Q: The target is the acetolactate synthase small subunit from Coriobacteriia, possibly just one domain of it: MDKVLSVENFTLSIIVANRAGALSRVTGLFSRRGYNIDTLTVSPMVEDVTMSRIIMTSSGDEATRKQIIKQLDKLFDVKEVKLI

The starting binder is a nanobody, numbered sequentially rather than by an antibody scheme: DVQLVESGGGLVQAGGSLGLSCAASGTTYKIFMPGWYRQAPGKQREMVATSYSDGTLYYADSAKGRFTISRDNAKNTVYLQMNSLKPEDTAVYYCNYLFNLGGGEYTLYWGQGTQVTVSS

Here is the predicted structure of the unmutated complex.
């Protein structure tokens, strides 16, 4: 079985609308689905203060990472999710 | 320096209770979305309880009905009351806080962990 079975750390850059509840909805996704959050920082974007960037590190296998990105992309508040 | 310190862990027999506390020091920042997590040997850290910014409480299925998260904002302290403990609750318990730093900035801090051991 050559599929990735190990837990690996990864970092996401998430651009969200800077509106009430946006951060809670992103972090709530992780809590409700049991996804791990190792670190998290949020800052308003210099280019557009109506947007904020979340830099988050998490852990999981490849399937978990792909599912996290997929679920984040579905959130109304989320404009972009990138693996970095 | 901001520090999160868990306390209240220890050894308890199955069916027993423990109250954990997590105190934040070195800051005037307000606690935003505190949570409790645990990690058993050889396992990934998992969420146990989280208090959302709107006051809504969420518990992992393994904790529902047995564990209660609460907070005392005046003391910058969050608690986890654990009842009806089982051997599978044995883990290092960590608190975390998402702190509002002002200016639209937030950051997550983790505590050092406290050991809870439940014997059969």
């Amino acid at each position: 079985m050559d599929k990735v079975l190990s837990v690996e750390n990864f970092t996401l850059s998430i651009i969200v609308a800077n509106r009430a509840g946006a951060l809670s909805r992103v972090t709530g996704l992780f809590s409700r689905r049991g996804y791990n959050i190792d670190t998290l920082t949020v800052s308003p974007m210099v280019e557009d203060v109506t947007m904020s960037r979340i830099i988050m590190t998490s852990s999981g296998d490849e399937a978990t990472r792909k599912q996290i990105i997929k679920q984040l992309d579905k959130l109304f508040d989320v404009k972009e999710v990138k693996l970095i | 320096d901001v520090q999160l310190v868990e306390s209240g862990g220890g050894l308890v027999q199955a069916g027993g209770s423990l109250g954990l506390s997590c105190a934040a020091s070195g800051t005037t920042y307000k606690i935003f979305m505190p949570g409790w997590y645990r990690q058993a040997p050889g396992k990934q850290r998992e969420m146990v309880a989280t208090s959302y910014s709107d006051g809504t409480l969420y518990y992992a299925d393994s904790a529902k009905g047995r564990f209660t998260i609460s907070r005392d904002n005046a003391k910058n302290t969050v608690y986890l009351q654990m009842n009806s403990l089982k051997p599978e609750d044995t883990a290092v318990y960590y608190c975390n806080y998402l702190f509002n730093l002002g200016g639209g900035e937030y950051t997550l801090y983790w505590g050092q962990g406290t050991q809870v051991t439940v014997s059969s």

A: Every structure and binding outcome here comes from computation, not from experiment.

Q: What happens in the first step, with F32Y in CDR1 and Y52F in CDR2?

A: The pair is predicted to impair binding severely, so the starting design stays. There, binder Phe32 rests against target Leu23, while binder Tyr52 lies over Gly28 and Ser31 of the same target helix. The variant cannot be placed reliably, leaving its contacts unknown. Adding a hydroxyl beside a nonpolar leucine could be costly, but so could removing the one at position 52.

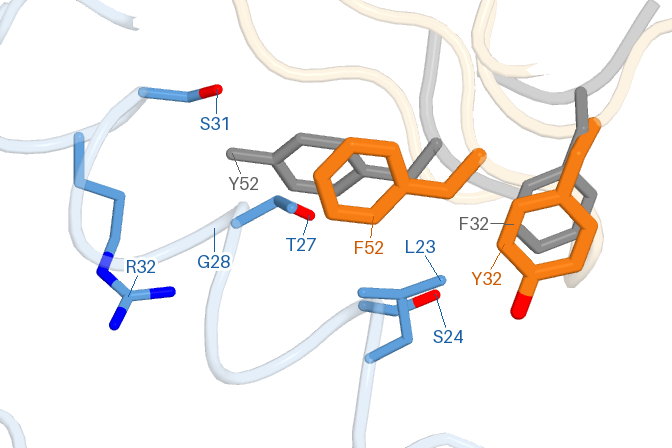
Y52F and F32Y are shown with target Leu23, Gly28 and Ser31, with old side chains gray, new ones orange and target residues blue. Here and below, any dashes link polar atoms that lie close in one sampled model; the description keeps to bonds found in a majority of the models.

Q: How about F32L with Y58N in CDR2?

A: These edits are predicted to diminish binding greatly and are dropped. Binder Phe32 meets target Leu23, and binder Tyr58 leans on target Arg32. No dependable arrangement emerges for the variant. Both edits exchange an aromatic ring for something smaller, which may leave the helix poorly covered.

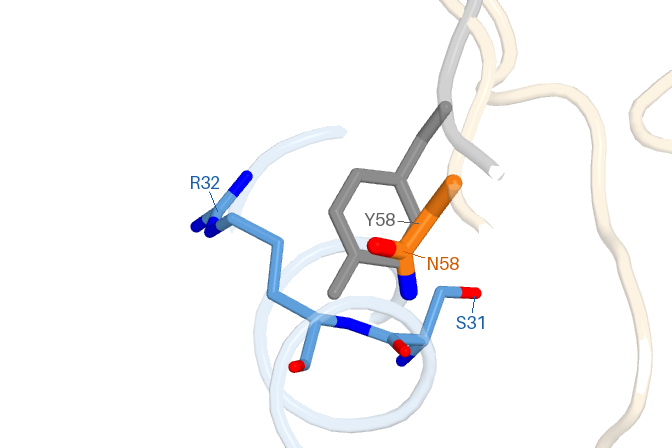
Y58N is shown beside target Ser31 and Arg32.

Q: What do G104M and Y106M do in CDR3?

A: They are predicted to impair binding sharply, and neither is kept. Binder Gly104 only grazes target Val42, Ser43 and Pro44, whereas binder Tyr106 sits against target Leu23 and Val42 and shares a backbone hydrogen bond with that valine. The new contacts are uncertain. Methionine could in principle keep the backbone bond, so the lost ring or the lost flexibility of glycine is a likelier cause.

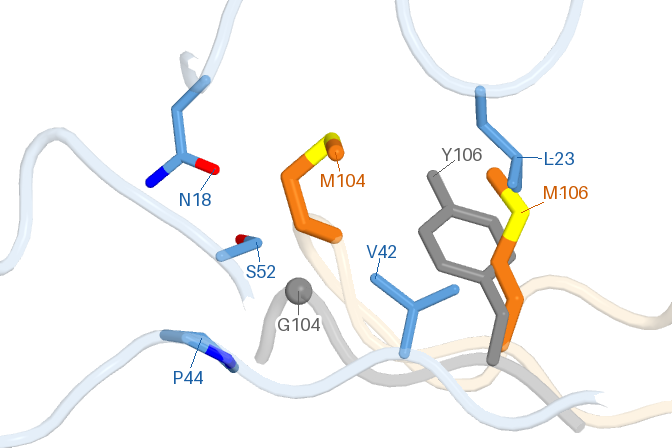
Y106M and G104M appear with target Leu23, Val42 and Pro44.

Q: And Y29F in CDR1 with Y52L?

A: This step is predicted to improve binding, and both edits enter the best design so far. Binder position 29 has no lasting contact with either side chain. Binder Leu52 still covers target Gly28 but gives up the tyrosine's close contact with target Ser31. Elsewhere, binder Met33 now reaches target Leu23, and binder Tyr58 gains a hydrogen bond to target Arg32. The smaller leucine may let the helix settle better, though a contribution from Phe29 cannot be excluded.

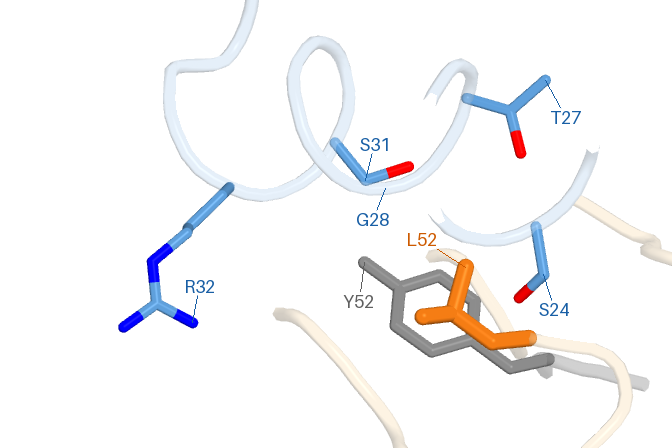
Y52L is shown with target Ser24, Thr27, Gly28, Ser31 and Arg32.

Q: From that design, what comes of G103P and E105V in CDR3?

A: Predicted binding is about the same, so they are not adopted. Binder position 103 skims target Pro44 as either glycine or proline. Binder Glu105 brushes target Val42, Ser43 and Pro44, and valine keeps a light touch on Val42 and Pro44. Binder Thr50 loses its packing against target Ser31, with little net effect. These loop positions seem peripheral to the interface.

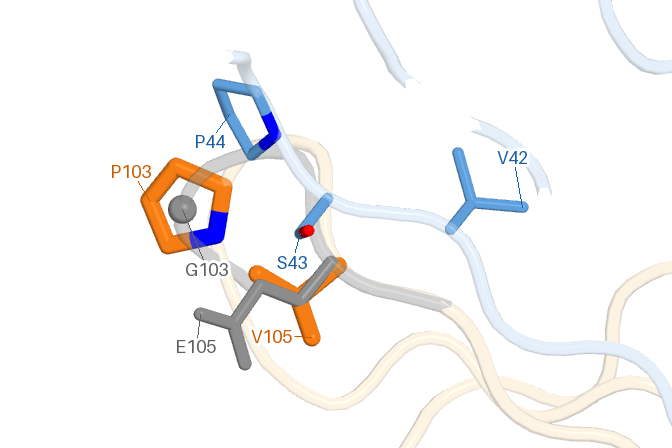
E105V and G103P are drawn near target Val42, Ser43 and Pro44.

Q: What about Y58L together with L108W in CDR3?

A: The combination is predicted to diminish binding heavily and is discarded. Binder Tyr58 lies against target Ser31 and Arg32, with a hydrogen bond to the arginine. Binder Leu108 fits against Thr39 and Leu40 on a target strand and pairs with the latter's backbone. The variant has no trustworthy placement. Leucine lacks tyrosine's ring and hydroxyl, and tryptophan may be too bulky beside the strand.

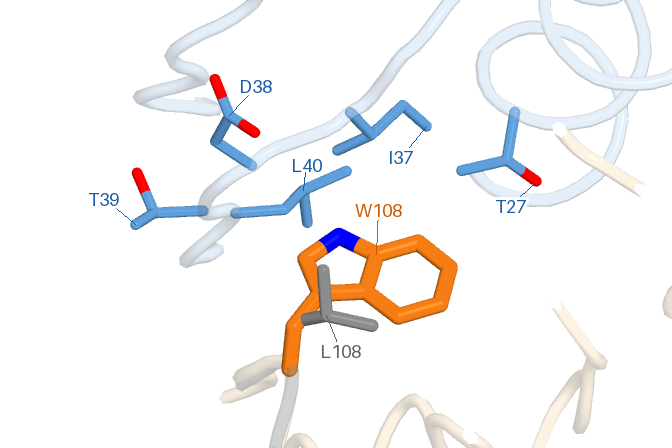
L108W is overlaid on the earlier design's pose, near target Thr39 and Leu40.

Q: How does F32Y fare alongside T50K in CDR2?

A: It is predicted to impair binding in this pairing, plainly though not drastically, and both edits are left out. Binder Tyr32 only grazes target Leu23, where phenylalanine sits snugly. Binder Lys50 still lies against target Ser31 but lacks threonine's hydrogen bond to it. Either loss could matter, since the target leucine suits a nonpolar partner and the serine a short hydrogen-bonding one.

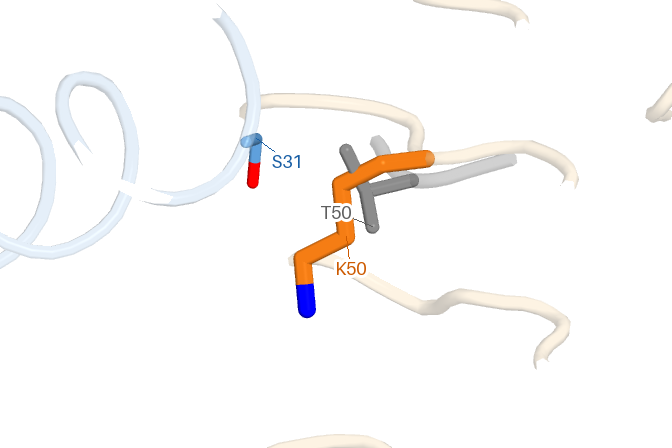
T50K is shown next to target Ser31.

Q: What is the effect of T28N in CDR1 with E105V?

A: The edits are predicted to leave binding essentially unchanged, and the best design so far stands. Binder position 28 makes no consistent contact before or after, and position 105 stays in glancing contact with target Val42, Ser43 and Pro44. Binder Thr107 gains a hydrogen bond to the backbone of target Leu40, while binder Phe32 loosens from target Leu23. Those shifts may offset each other.

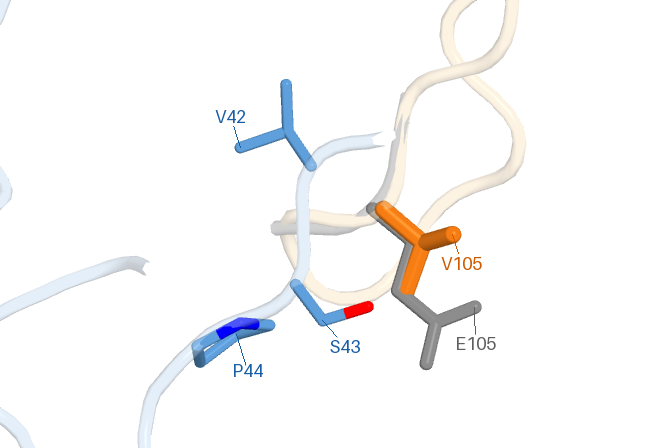
E105V appears beside target Val42, Ser43 and Pro44.

Q: What follows from G103A and L108Q?

A: They are predicted to impair binding greatly, so neither carries forward. Binder Gly103 hardly reaches target Pro44, but binder Leu108 is seated on target Thr39 and Leu40. Where the variant would sit is unclear. Since position 103 accepts proline in an earlier step, suspicion falls on putting polar glutamine where leucine makes a hydrophobic contact.

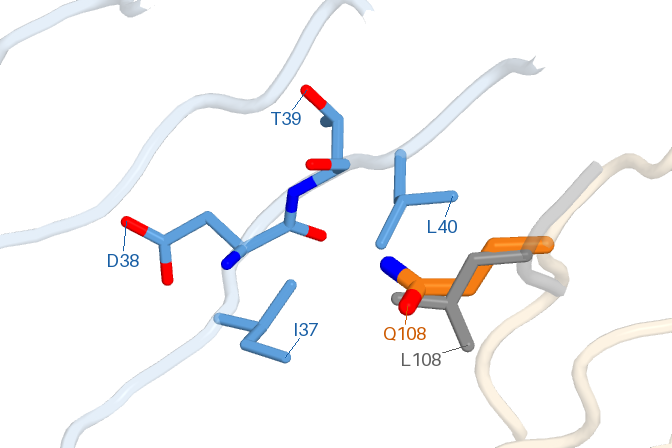
L108Q is laid onto the earlier design's pose, with target Ile37, Asp38, Thr39 and Leu40.

Q: And Y106S with L108P?

A: This pair is predicted to diminish binding steeply and is set aside. Binder Tyr106 and Leu108 form backbone hydrogen bonds with target Val42 and Leu40, respectively, holding CDR3 along the strand. No reliable complex is available for the variant, but the chemistry suggests two problems: serine removes most of tyrosine's packing surface, and proline has no backbone NH to donate.

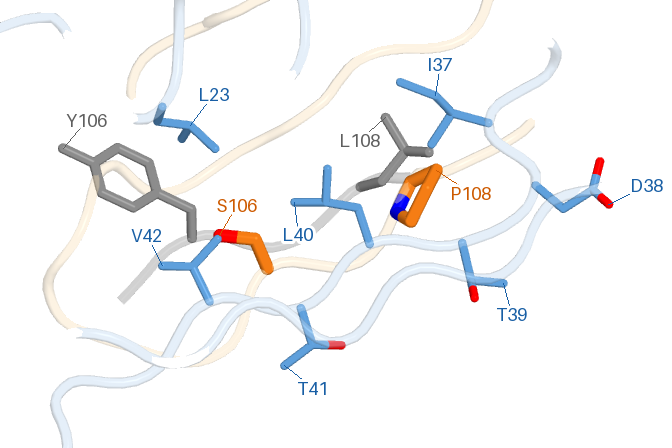
Y106S and L108P are shown with target Leu23, Thr39, Leu40 and Val42.

Q: How do T50I and the CDR3 edit T107V turn out?

A: Together they are predicted to impair binding severely, and both threonines stay. Binder Thr50 packs against and hydrogen-bonds to target Ser31, while binder Thr107 lightly touches target Leu40 and Thr41. The replacements' contacts cannot be assigned. Each edit removes a hydroxyl, and the one at position 50 may matter more because it has a bonding partner.

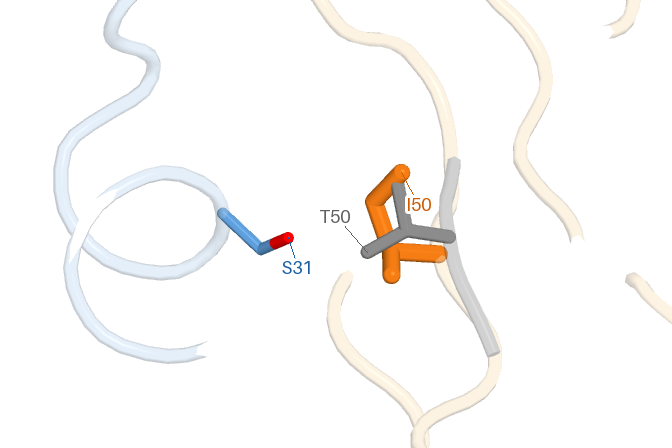
T50I is drawn with target Ser31.

Q: What about F29Y and L52F?

A: This step is predicted to diminish binding by a large margin and is not retained. Binder position 29 still has no stable contact. Binder Phe52 rests on target Ser24, whereas leucine covers target Gly28, and binder Met33 loses its contact with target Leu23. The larger ring may shift the fit against the helix, although the return to Tyr29 prevents blaming it alone.

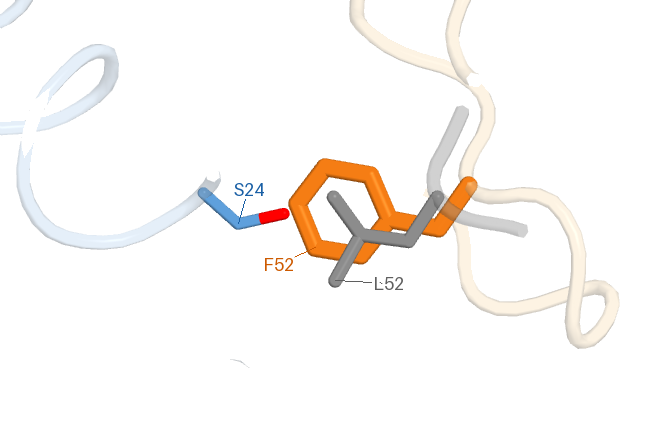
L52F is shown near target Ser24, with the old binder laid onto the new pose.

Q: What happens with Y58R and L108D?

A: They are predicted to impair binding drastically and are rejected. Binder Tyr58 normally engages target Ser31 and Arg32, and binder Leu108 engages target Thr39 and Leu40. With no credible placement for the variant, charge offers only a possible explanation. The new arginine would face target Arg32, and the aspartate would replace a hydrophobic contact near acidic target Asp38.

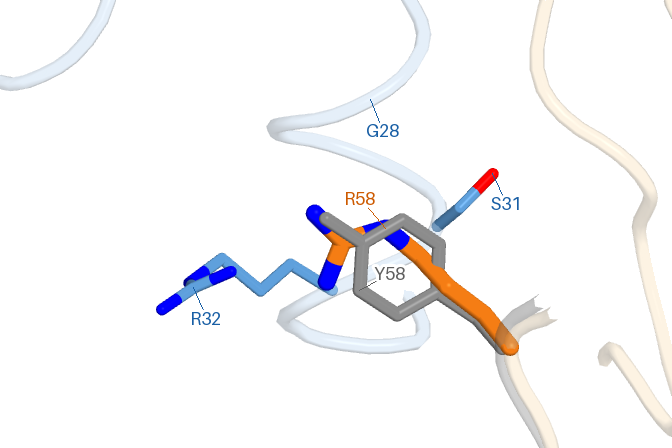
Y58R is superimposed on the earlier design's pose, beside target Gly28, Ser31 and Arg32.

Q: How about P34A in CDR1 with T107Q?

A: These edits are predicted to boost binding greatly, and both join the best design so far. Binder Thr107 merely brushes target Leu40 and Thr41, but the longer glutamine settles against Thr41. Binder position 34 has no persistent contact either way, so any effect of alanine is probably through loop shape.

Contacts with the helix also shift. Binder Phe32 gains target Ser24, binder Met33 no longer packs against target Leu23 or Ser24, and binder Leu52 eases away from target Gly28. The contacts alone do not explain so large a gain, and neither edit can be credited separately.

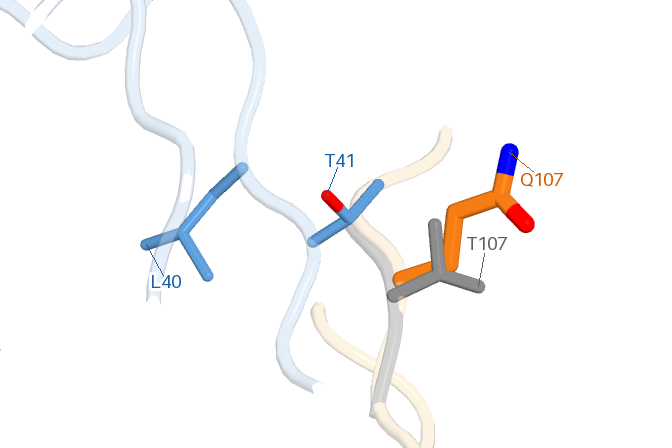
T107Q is shown with target Leu40 and Thr41.

Q: On that background, what do L52K and the CDR3 edit L98Y do?

A: They are predicted to diminish binding sharply, so both leucines remain. Binder Leu52 now skims target Ser24, Thr27, Gly28 and Ser31, while binder Leu98 nestles against target Leu40. The variant's position is unresolved. Lysine may bring a charge into a partly buried space, and tyrosine may overcrowd the contact between the leucines.

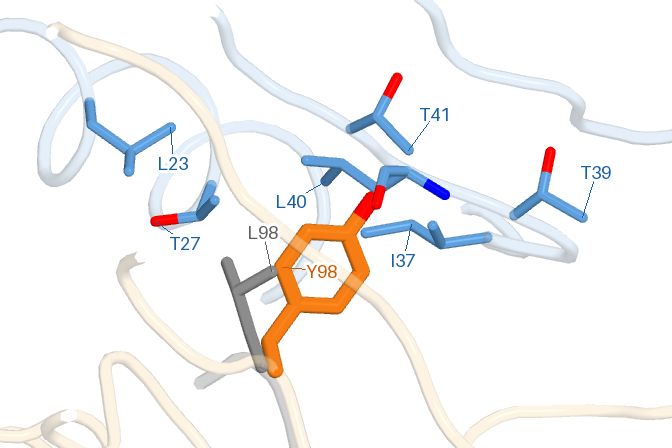
L98Y is overlaid on the earlier design's pose, with target Leu23, Thr27, Ile37 and Leu40.

Q: And if L98Y comes with G104K instead?

A: That pairing is also predicted to impair binding severely and is dropped. It alters binder Leu98, seated on target Leu40, and binder Gly104, which grazes target Val42 through Pro44. Again the new contacts are unknown. Two large losses make L98Y suspect, but the other step that replaces Gly104 also fares badly, so the cause stays open.

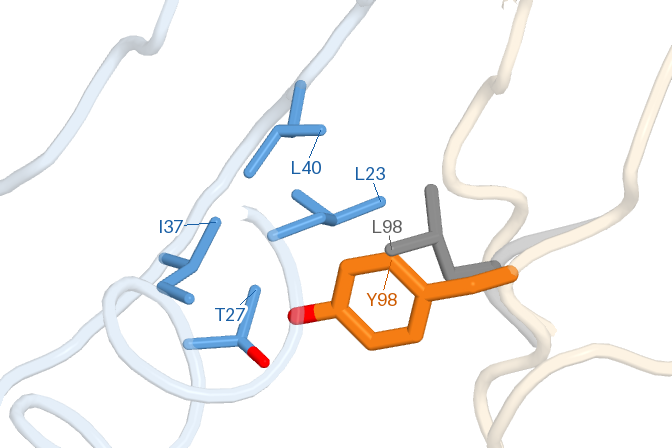
L98Y appears among target Leu23, Thr27, Ile37 and Leu40.

Q: What is the result of F32K and Y106I?

A: The two are predicted to diminish binding greatly, and neither is taken up. Binder Phe32 covers target Leu23 and Ser24, and binder Tyr106 spans target Leu23 and Val42. The variant finds no convincing fit. Removing both rings and introducing a charge probably deprives that leucine of its hydrophobic surroundings.

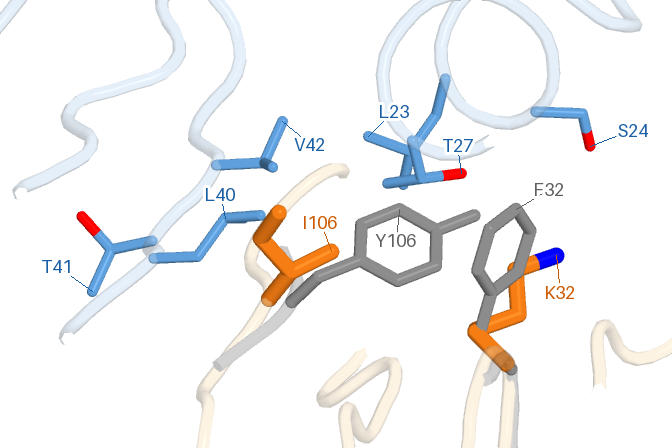
Y106I and F32K are laid onto the earlier design's pose, near target Leu23, Ser24 and Val42.

Q: What about G55D in CDR2 with E105V?

A: Binding is predicted to stay much the same, so the best design so far is unchanged. Binder position 55 has no regular contact as glycine or aspartate. Binder Val105, like the glutamate, only brushes target Val42, Ser43 and Pro44, which suggests that the charge there contributes little.

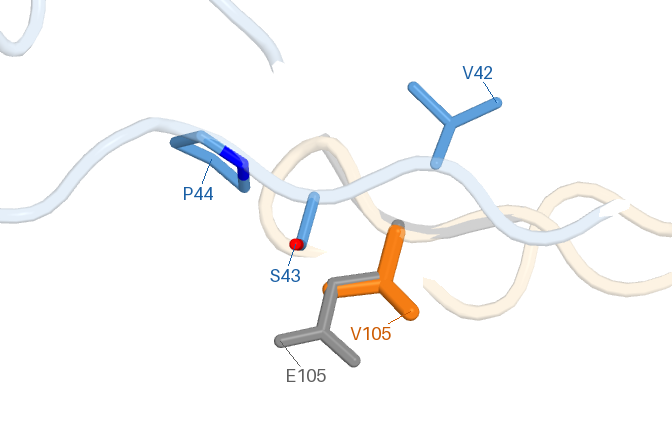
E105V is drawn alongside target Val42, Ser43 and Pro44.

Q: Which design is best overall?

A: The one carrying Y29F, P34A, Y52L and T107Q, a set predicted to improve binding greatly over the start, with a confidently modelled interface: DVQLVESGGGLVQAGGSLGLSCAASGTTFKIFMAGWYRQAPGKQREMVATSLSDGTLYYADSAKGRFTISRDNAKNTVYLQMNSLKPEDTAVYYCNYLFNLGGGEYQLYWGQGTQVTVSS

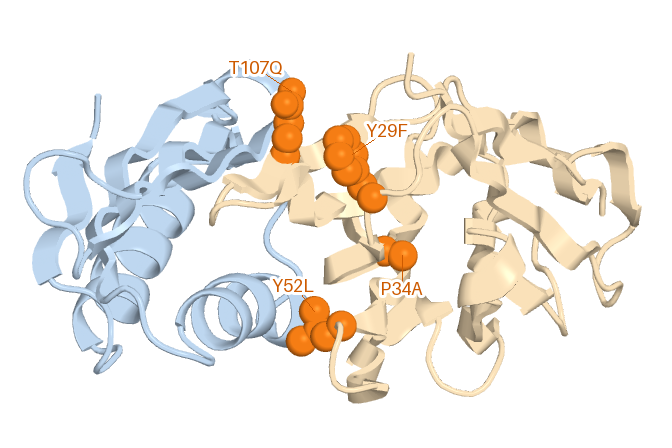
The whole final complex is shown with the target pale blue, the binder pale orange and side chains that differ from the start as orange spheres.

Q: What does this target want from a binder?

A: The predictions favor a CDR3 that pairs with the target strand, through backbone hydrogen bonds from binder Tyr106 and Leu108 to target Val42 and Leu40. Around those bonds, they favor an aromatic ring at binder position 106, leucines at 98 and 108 against target Leu40, and glutamine at 107 reaching target Thr41, introduced together with binder Ala34.

Against the helix, the preferred binder has nonpolar Phe32 on target Leu23 and Ser24, a small hydroxyl-bearing Thr50 bonded to target Ser31, and aromatic Tyr58 against target Ser31 and Arg32. Binder Leu52 with Phe29 is favored over an aromatic residue at 52 with Tyr29. In the framework, binder Arg45 forms a salt bridge with target Asp38, and binder Trp110 hydrogen-bonds to that residue's backbone, though no step tests either.

The predictions argue against shrinking the binder's rings at 32, 58 and 106, removing the hydroxyl at 50, enlarging 98, or putting polar, charged, bulky or proline residues at 108. Replacing binder Gly104 also looks risky, while positions 28, 55, 103 and 105 tolerate the edits tried. Because every step changes two residues, these preferences for individual positions remain inferences.